User: The target is a TusE/DsrC/DsvC family sulfur relay protein from Desulfobulbaceae: MATIEHKGKTYEVDEDGFLLKGAEEWDENWVDYVKTVEGIVDITDEHQKVIDALQEYYKKNGIAPMVRILSKTTGFPLKRIYELFPSGPGKGACKMAGLPKPTGCV

The starting design is a 91-residue minibinder: GKEEEERRQRLMIEFAEILEELMDEYNLDELDEEYDKVVYKSEYMSPEEAFELMIKFIVKIGKKQGGKLSKKIAKAKKKLKKKYKKEIKKQ

Structure prediction before any mutation:
Amino acid sequence: MATIEHKGKTYEVDEDGFLLKGAEEWDENWVDYVKTVEGIVDITDEHQKVIDALQEYYKKNGIAPMVRILSKTTGFPLKRIYELFPSGPGKGACKMAGLPKPTGCV
Amino acid sequence: GKEEEERRQRLMIEFAEILEELMDEYNLDELDEEYDKVVYKSEYMSPEEAFELMIKFIVKIGKKQGGKLSKKIAKAKKKLKKKYKKEIKKQ
């Protein structure tokens, strides 16, 4: 367990930088932090649509959606998701959405 | 680095285009879980390791379909290999 600070707020993160307290601590400042770390210029409506889809699915199911489910839910092919989140649906999108590291990673 | 991340990103985009087309066209939804694991694991691998995992998955699709997709599988492997070589030699 580690901590990071961004614009006056401290967050507990795991060893890969994922938000440990999830929705309890998630806010727009966390989004801005991940945006900065990932080198994303602006958070657009498309970015927000992916974030919303991830959070809604996680709230209902307790796990992140599989990537083709995310693609179908947002209407974005995985290619577009990688364009929006350069580090991918896991390290990029799930992290920004405040979800834990996706299952299946070692 | 940043250059390695960009090369991995471009490789993942090519993989995603190839596989989503194959999986949608041939209704291979039963493989969604394995596809998901390949995508997420590849985010934590070198481009070389990710490429090997992607190729193994493509080969697995061909075996599962009993050879009826053999031309599509060969084309998919060739396309991904071409992209991988392009990204390795991009300096």
């Amino acid at each position: 367990m580690a901590t990071i600070e961004h614009k006056g707020k401290t967050y507990e993160v795991d060893e890969d930088g994922f938000l440990l307290k999830g929705a309890e601590e998630w806010d727009e400042n966390w989004v801005d932090y991940v945006k900065t770390v990932e080198g994303i210029v602006d958070i657009t409506d498309e970015h927000q649509k992916v974030i919303d889809a991830l959070q809604e699915y996680y709230k209902k199911n307790g796990i992140a959606p599989m990537v083709r489910i995310l693609s179908k839910t947002t209407g974005f092919p995985l290619k577009r998701i990688y364009e929006l989140f350069p580090s991918g649906p896991g390290k990029g999108a799930c992290k920004m959405a405040g979800l834990p590291k996706p299952t299946g990673c070692v | 680095g940043k250059e390695e991340e960009e090369r991995r990103q471009r490789l993942m985009i090519e993989f995603a285009e190839i596989l989503e087309e194959l999986m949608d066209e041939y209704n291979l939804d039963e493989l969604d879980e394995e596809y998901d694991k390949v995508v997420y694991k590849s985010e934590y691998m070198s481009p070389e390791e990710a490429f090997e995992l992607m190729i193994k998955f493509i080969v697995k699709i061909g075996k599962k379909q009993g050879g009826k997709l053999s031309k599509k599988i060969a084309k998919a492997k060739k396309k991904l290999k071409k992209k991988y070589k392009k990204e390795i030699k991009k300096q």

How does it sit on the target?

Reply: The structures and binding effects are computed, not measured, and may be mistaken. The binder's first helix lies along target Leu78, Lys79 and Tyr82, and its second runs from target Met66 and Val67 to the loop around Gly90. Binder Asp24, Asp29 and Asp32 form salt bridges with target Arg68. This design is the initial baseline.

User: Do Met12Ile and Glu43Tyr disrupt the binder's association with the target?

Reply: Yes, association is predicted to be severely disrupted. In the baseline, Met12 rests on target Tyr82, and Glu43 hydrogen-bonds to the backbone of target Gly90 and Lys91. Tyrosine may fit that site poorly, but the variant cannot be placed reliably, so the cause is uncertain.

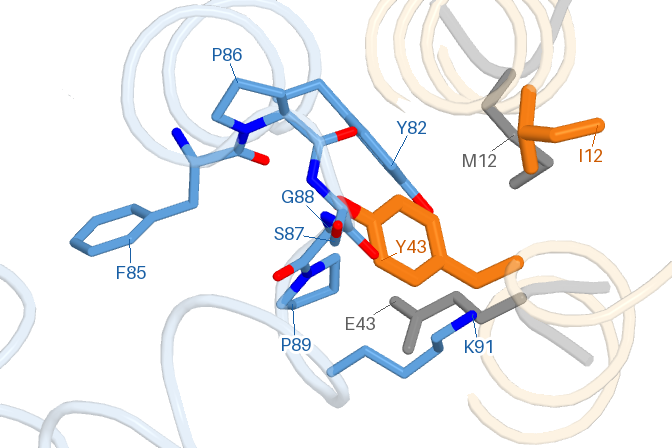
Glu43Tyr and Met12Ile overlaid on the earlier pose near target Tyr82 and Lys91, with old side chains gray, new ones orange and target residues blue. Only one of the repeated predictions is pictured each time, with dashes for its possible hydrogen bonds; a bond that most other predictions lack is treated as absent in the text.

User: Are Glu20Phe, Asp24Thr and Asp32Leu likely to make the binder stickier?

Reply: No, it is predicted to be far less sticky. The swaps remove acids that bond to target Leu78's backbone and pair with target Arg68. Losing these polar anchors plausibly hurts, though no dependable binding arrangement emerges to inspect.

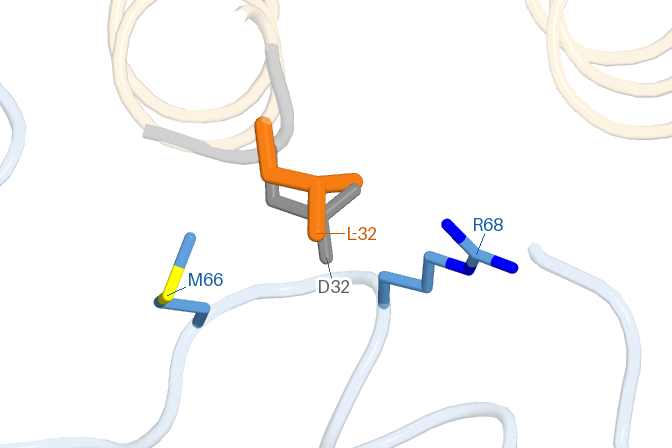
Asp32Leu beside target Met66 and Arg68.

User: Are Glu25Lys and Asp36Asn gain-of-affinity swaps?

Reply: Yes, together they improve predicted affinity and become the baseline. Asn36, in the second helix, keeps aspartate's hydrogen bond to target Val67's backbone without the charge. Position 25 has no lasting target contact, and the contacts do not clearly explain the gain.

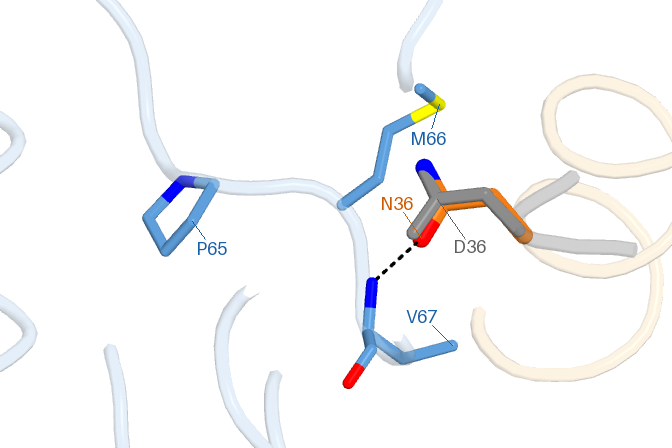
Asp36Asn beside target Pro65, Met66 and Val67.

User: Do Asp24Trp, Asn36Trp and Ser42Phe disrupt association?

Reply: Yes, modelled association is greatly weakened. Trp24 touches target Arg68 but cannot form the salt bridge. Trp36 spreads over target Ala64 through Val67 without the backbone bond, and peripheral Phe42 finds no stable partner. Bulk seems a poor replacement for these polar contacts.

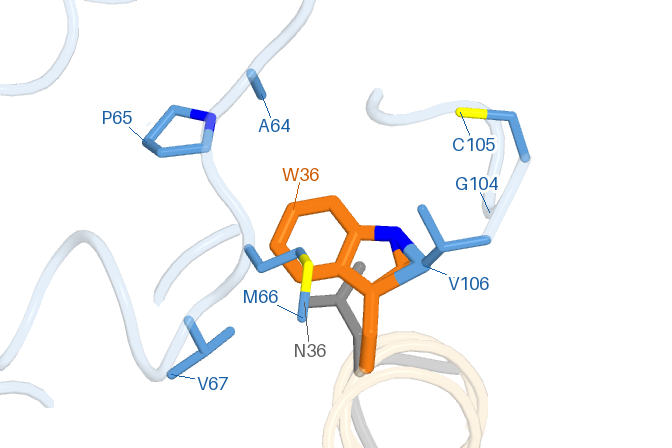
Asn36Trp beside target Ala64 through Val67.

User: Should Leu28Tyr and Asn36Glu make it stickier?

Reply: No, it is expected to be less sticky. Loop position 28 stays off the target. Glu36 adds a bond to target Arg68's backbone, but binder Asp29 loses its salt bridge to that arginine. The longer acid may unsettle its neighbours.

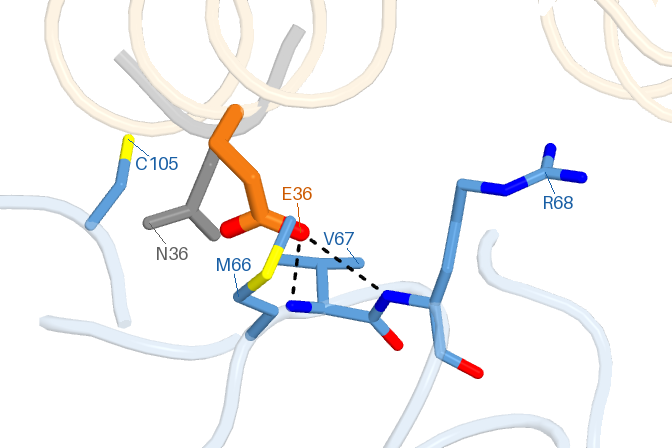
Asn36Glu beside target Met66, Val67 and Arg68.

User: Do Glu5Arg and Met12Lys bring a gain in affinity?

Reply: No, they reduce computed affinity. Position 5, early in the first helix, goes from grazing target Ser87 and Lys91 to bonding with target Glu38's backbone. Lys12 still meets target Tyr82, though its charge may suit that spot less than nonpolar methionine.

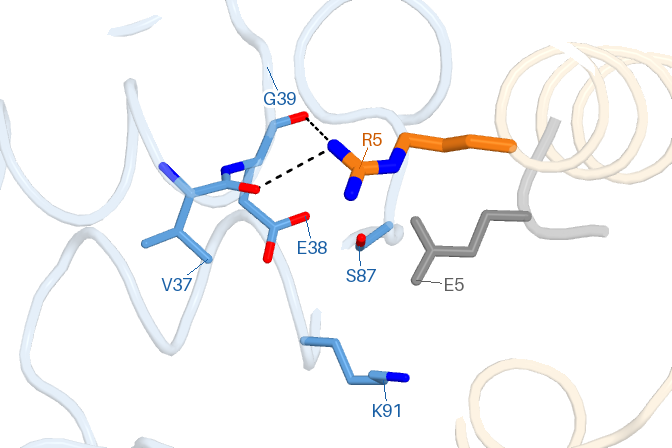
Glu5Arg with target Glu38, Ser87 and Lys91.

User: Do Asp32Trp and Asn36Met disrupt association?

Reply: Yes, the prediction is a large disruption. Both still touch target Met66, but the salt bridge to target Arg68 and the backbone bond to target Val67 disappear. Nonpolar contact apparently cannot compensate.

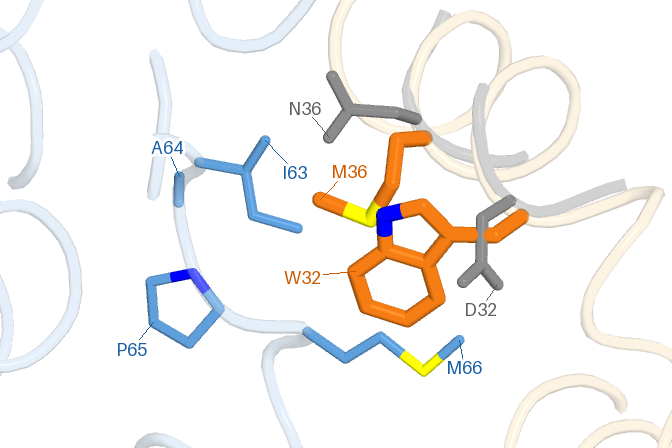
Asn36Met and Asp32Trp near target Pro65 and Met66, with the old binder overlaid on the new pose.

User: Are Tyr35Phe and Tyr44Trp likely to make it stickier?

Reply: Yes, it is predicted to be stickier, and both join the baseline. Phe35 keeps tyrosine's contacts with target Val67, Arg68 and Leu78, and shedding the hydroxyl may suit this largely greasy patch. Further along the second helix, Trp44 retains target Asp16, Lys91 and Lys101, while its larger ring also reaches target Phe18.

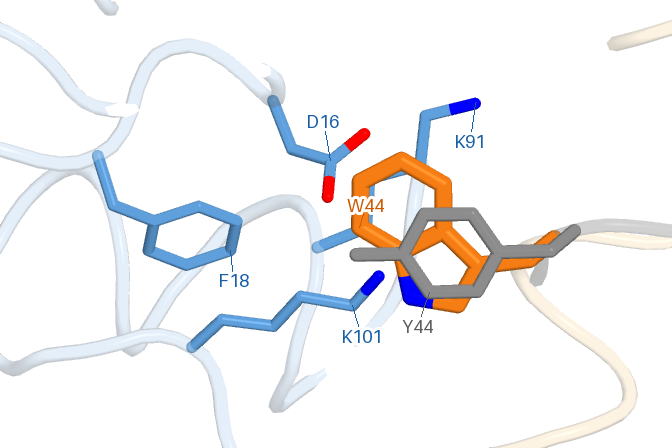
Tyr44Trp among target Asp16, Phe18, Lys91 and Lys101.

User: Are Met23Ser and Phe35Tyr gain-of-affinity swaps?

Reply: No, predicted affinity falls. Short Ser23 hardly reaches target Arg68, where methionine rests, and Tyr35 loses target Leu78. Either loss of packing could be responsible.

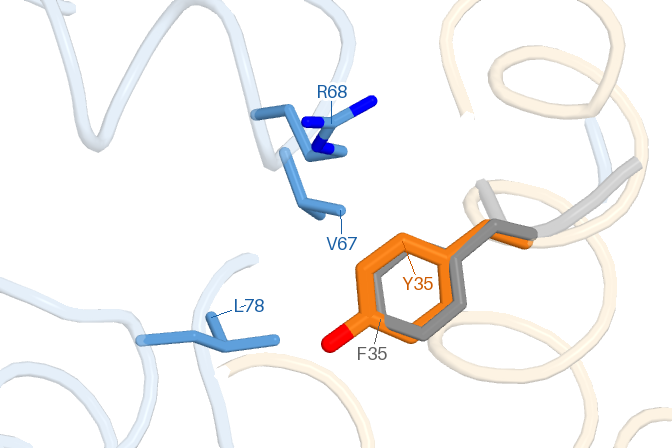
Phe35Tyr beside target Val67, Arg68 and Leu78.

User: Do Gln9Val and Val39Trp disrupt association?

Reply: Yes, computed association suffers badly. Val9 cannot make glutamine's bond to target Tyr82's backbone. Trp39 extends beyond target Val67 and Tyr82 to Leu78 and Pro89, but binder Tyr40 and Glu43 lose hydrogen bonds to target Pro65 and Tyr82, suggesting crowding.

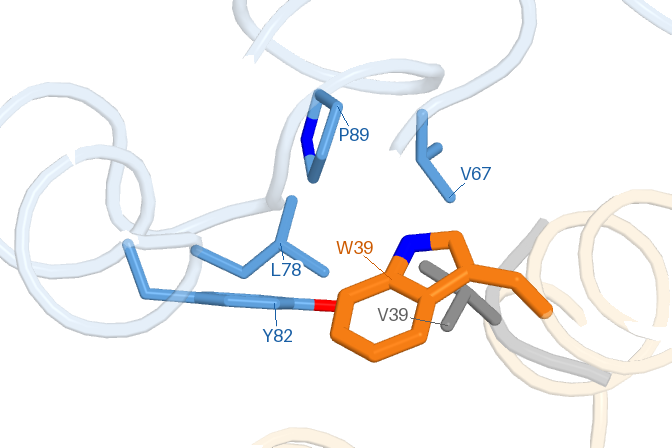
Val39Trp among target Val67, Leu78, Tyr82 and Pro89.

User: Would Asp29Pro and Glu43Ile make it stickier?

Reply: No, it is expected to be much less sticky. Pro29 gives up salt bridges to target Arg68 and Lys72. Ile43 only brushes target Lys91, losing glutamate's hydrogen bonds to target Tyr82, Gly90 and Lys91. Neither new side chain can supply such polar interactions.

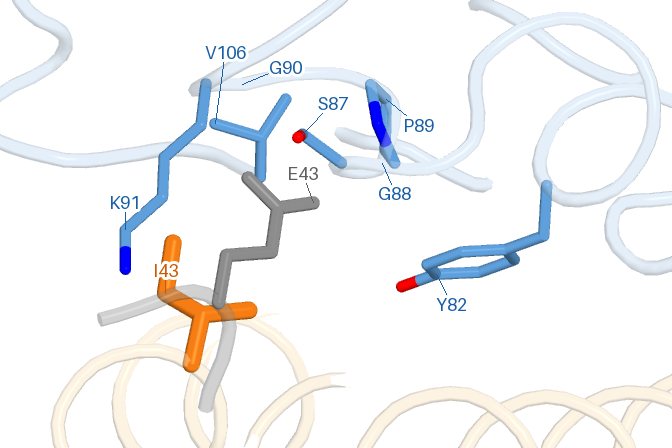
Glu43Ile near target Tyr82, Gly90 and Lys91.

User: Do Leu19Met, Val39Thr and Glu49Lys raise affinity?

Reply: Yes, modelled affinity improves, making this the baseline. Thr39, similar in size to valine, still sits against target Val67 and Tyr82, while positions 19 and 49 make no steady contact. Binder Ala16 and Glu43 now press against target Tyr82, so the benefit may be indirect, and no single swap can be credited.

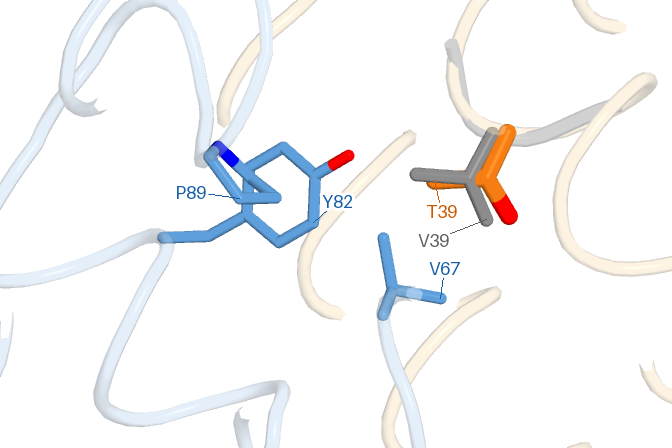
Val39Thr among target Val67, Tyr82 and Pro89.

User: Do Gln9Leu, Glu20Leu and Trp44Val disrupt association?

Reply: Yes, severe disruption is predicted. The leucines touch the target but forfeit hydrogen bonds, position 9 to target Tyr82 and position 20 to target Ser71 and Leu78. Val44 seems too small for tryptophan's site, merely grazing target Lys91.

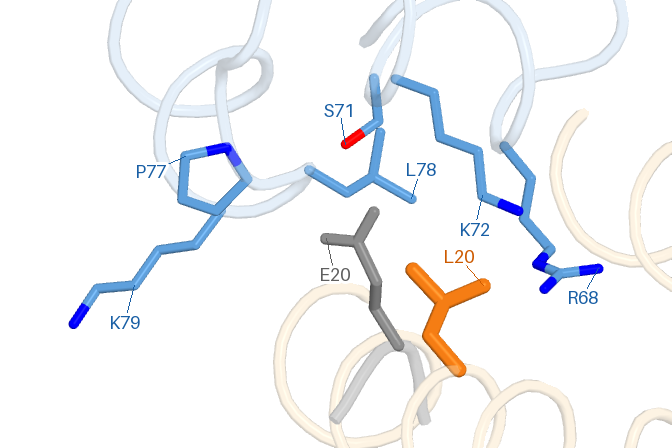
Glu20Leu near target Arg68, Ser71 and Leu78.

User: Are Gln9Arg and Trp44Tyr likely to make it stickier?

Reply: No, it is modelled as less sticky. Arg9 keeps the backbone bond to target Tyr82 and adds target Glu83, but Tyr44 loses target Asp16 and Phe18. The smaller ring may cost more than arginine adds.

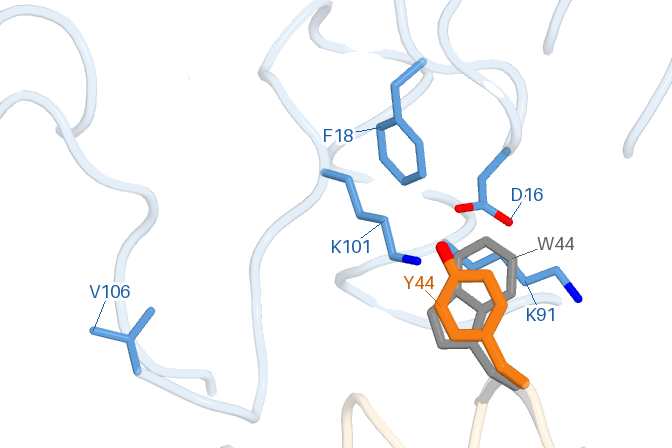
Trp44Tyr among target Asp16, Phe18, Lys91 and Lys101.

User: Are Asp29Asn and Phe35Asp gain-of-affinity swaps?

Reply: No, predicted affinity drops sharply. Asn29 trades the salt bridge with target Arg68 for a hydrogen bond. Asp35 loses the ring's contacts with target Val67, Arg68 and Leu78, probably being too short and polar for that patch.

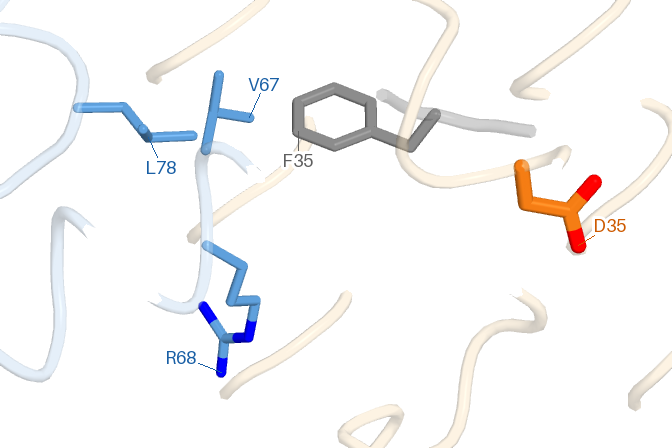
Phe35Asp near target Val67, Arg68 and Leu78.

User: Do Glu20Leu, Asp24Trp and Lys41Tyr disrupt association?

Reply: Yes, association is computed to be far weaker. Leu20 again loses the bonds to target Ser71 and Leu78, and Trp24 loses salt bridges to target Arg68 and Lys72. Lys41 only skims the target's tail, which Tyr41 leaves, so the missing acids seem the likelier cause.

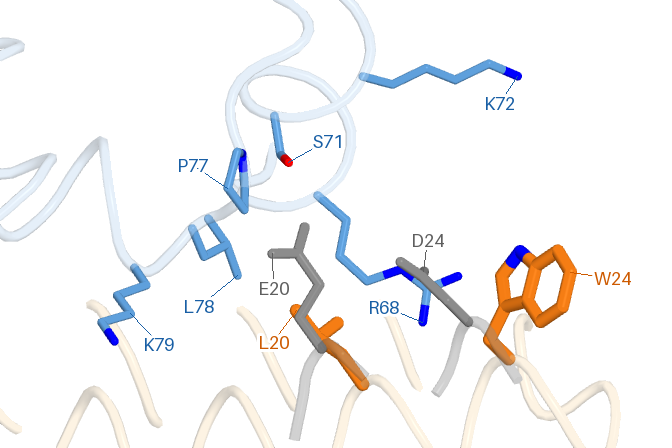
Glu20Leu and Asp24Trp near target Arg68, Ser71, Lys72 and Leu78.

User: Should Met23Asn, Asp32Tyr and Tyr40Val make it stickier?

Reply: No, it is predicted to be far less sticky. Asn23 scarcely reaches target Arg68, and Tyr32 exchanges its salt bridge there for a bond to target Ile69's backbone. Val40 loses tyrosine's bond to target Pro65's backbone and most of its packing around target Val67, Pro89 and Pro102, probably leaving a gap.

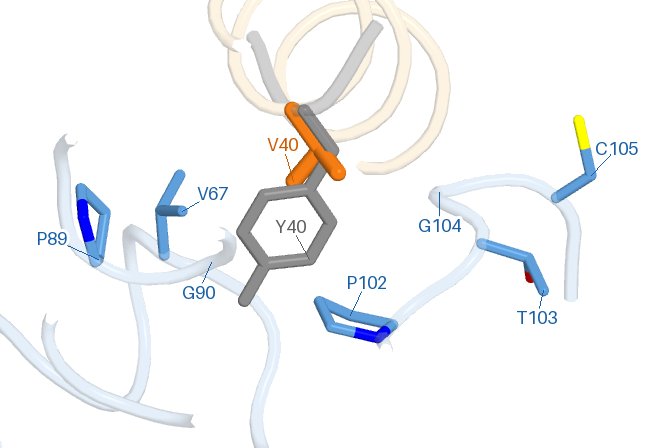
Tyr40Val near target Val67, Pro89 and Pro102.

User: Which design comes out best overall?

Reply: The baseline carrying Leu19Met, Glu25Lys, Tyr35Phe, Asp36Asn, Val39Thr, Tyr44Trp and Glu49Lys has a confidently modelled interface and is predicted to bind far better than the start.

Its sequence is: GKEEEERRQRLMIEFAEIMEELMDKYNLDELDEEFNKVTYKSEWMSPEKAFELMIKFIVKIGKKQGGKLSKKIAKAKKKLKKKYKKEIKKQ

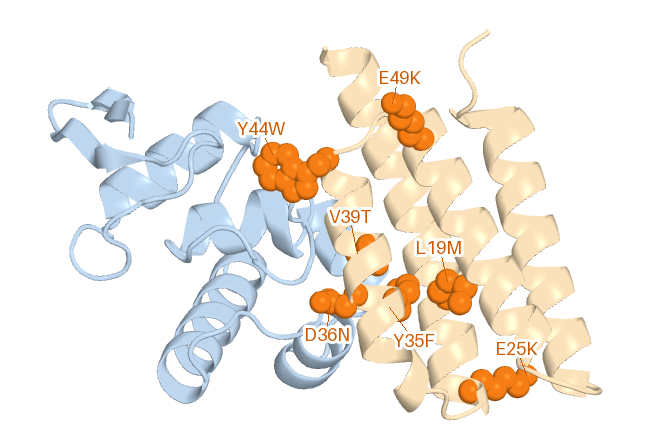
The final complex, with the target pale blue, the binder pale orange and side chains that differ from the start as orange spheres.

User: What does this target want from a binder?

Reply: The predictions favor acids at binder positions 24, 29 and 32, facing target Arg68 and Lys72, and side chains that hydrogen-bond to the target's backbone: Gln9, Glu20, Asn36 and Glu43. They also favor aromatic packing from the second helix, with Phe35 on target Val67 and Leu78, Tyr40 by target Pro89 and Pro102, and Trp44 reaching target Phe18. Methionine appears to suit binder positions 12 and 23, and a compact side chain suits 39.

They disfavor replacing the polar anchors with greasy residues, adding bulk at 36 or 39, and cutting the rings down to small side chains. Because the swaps come in groups, each position's preference remains an inference.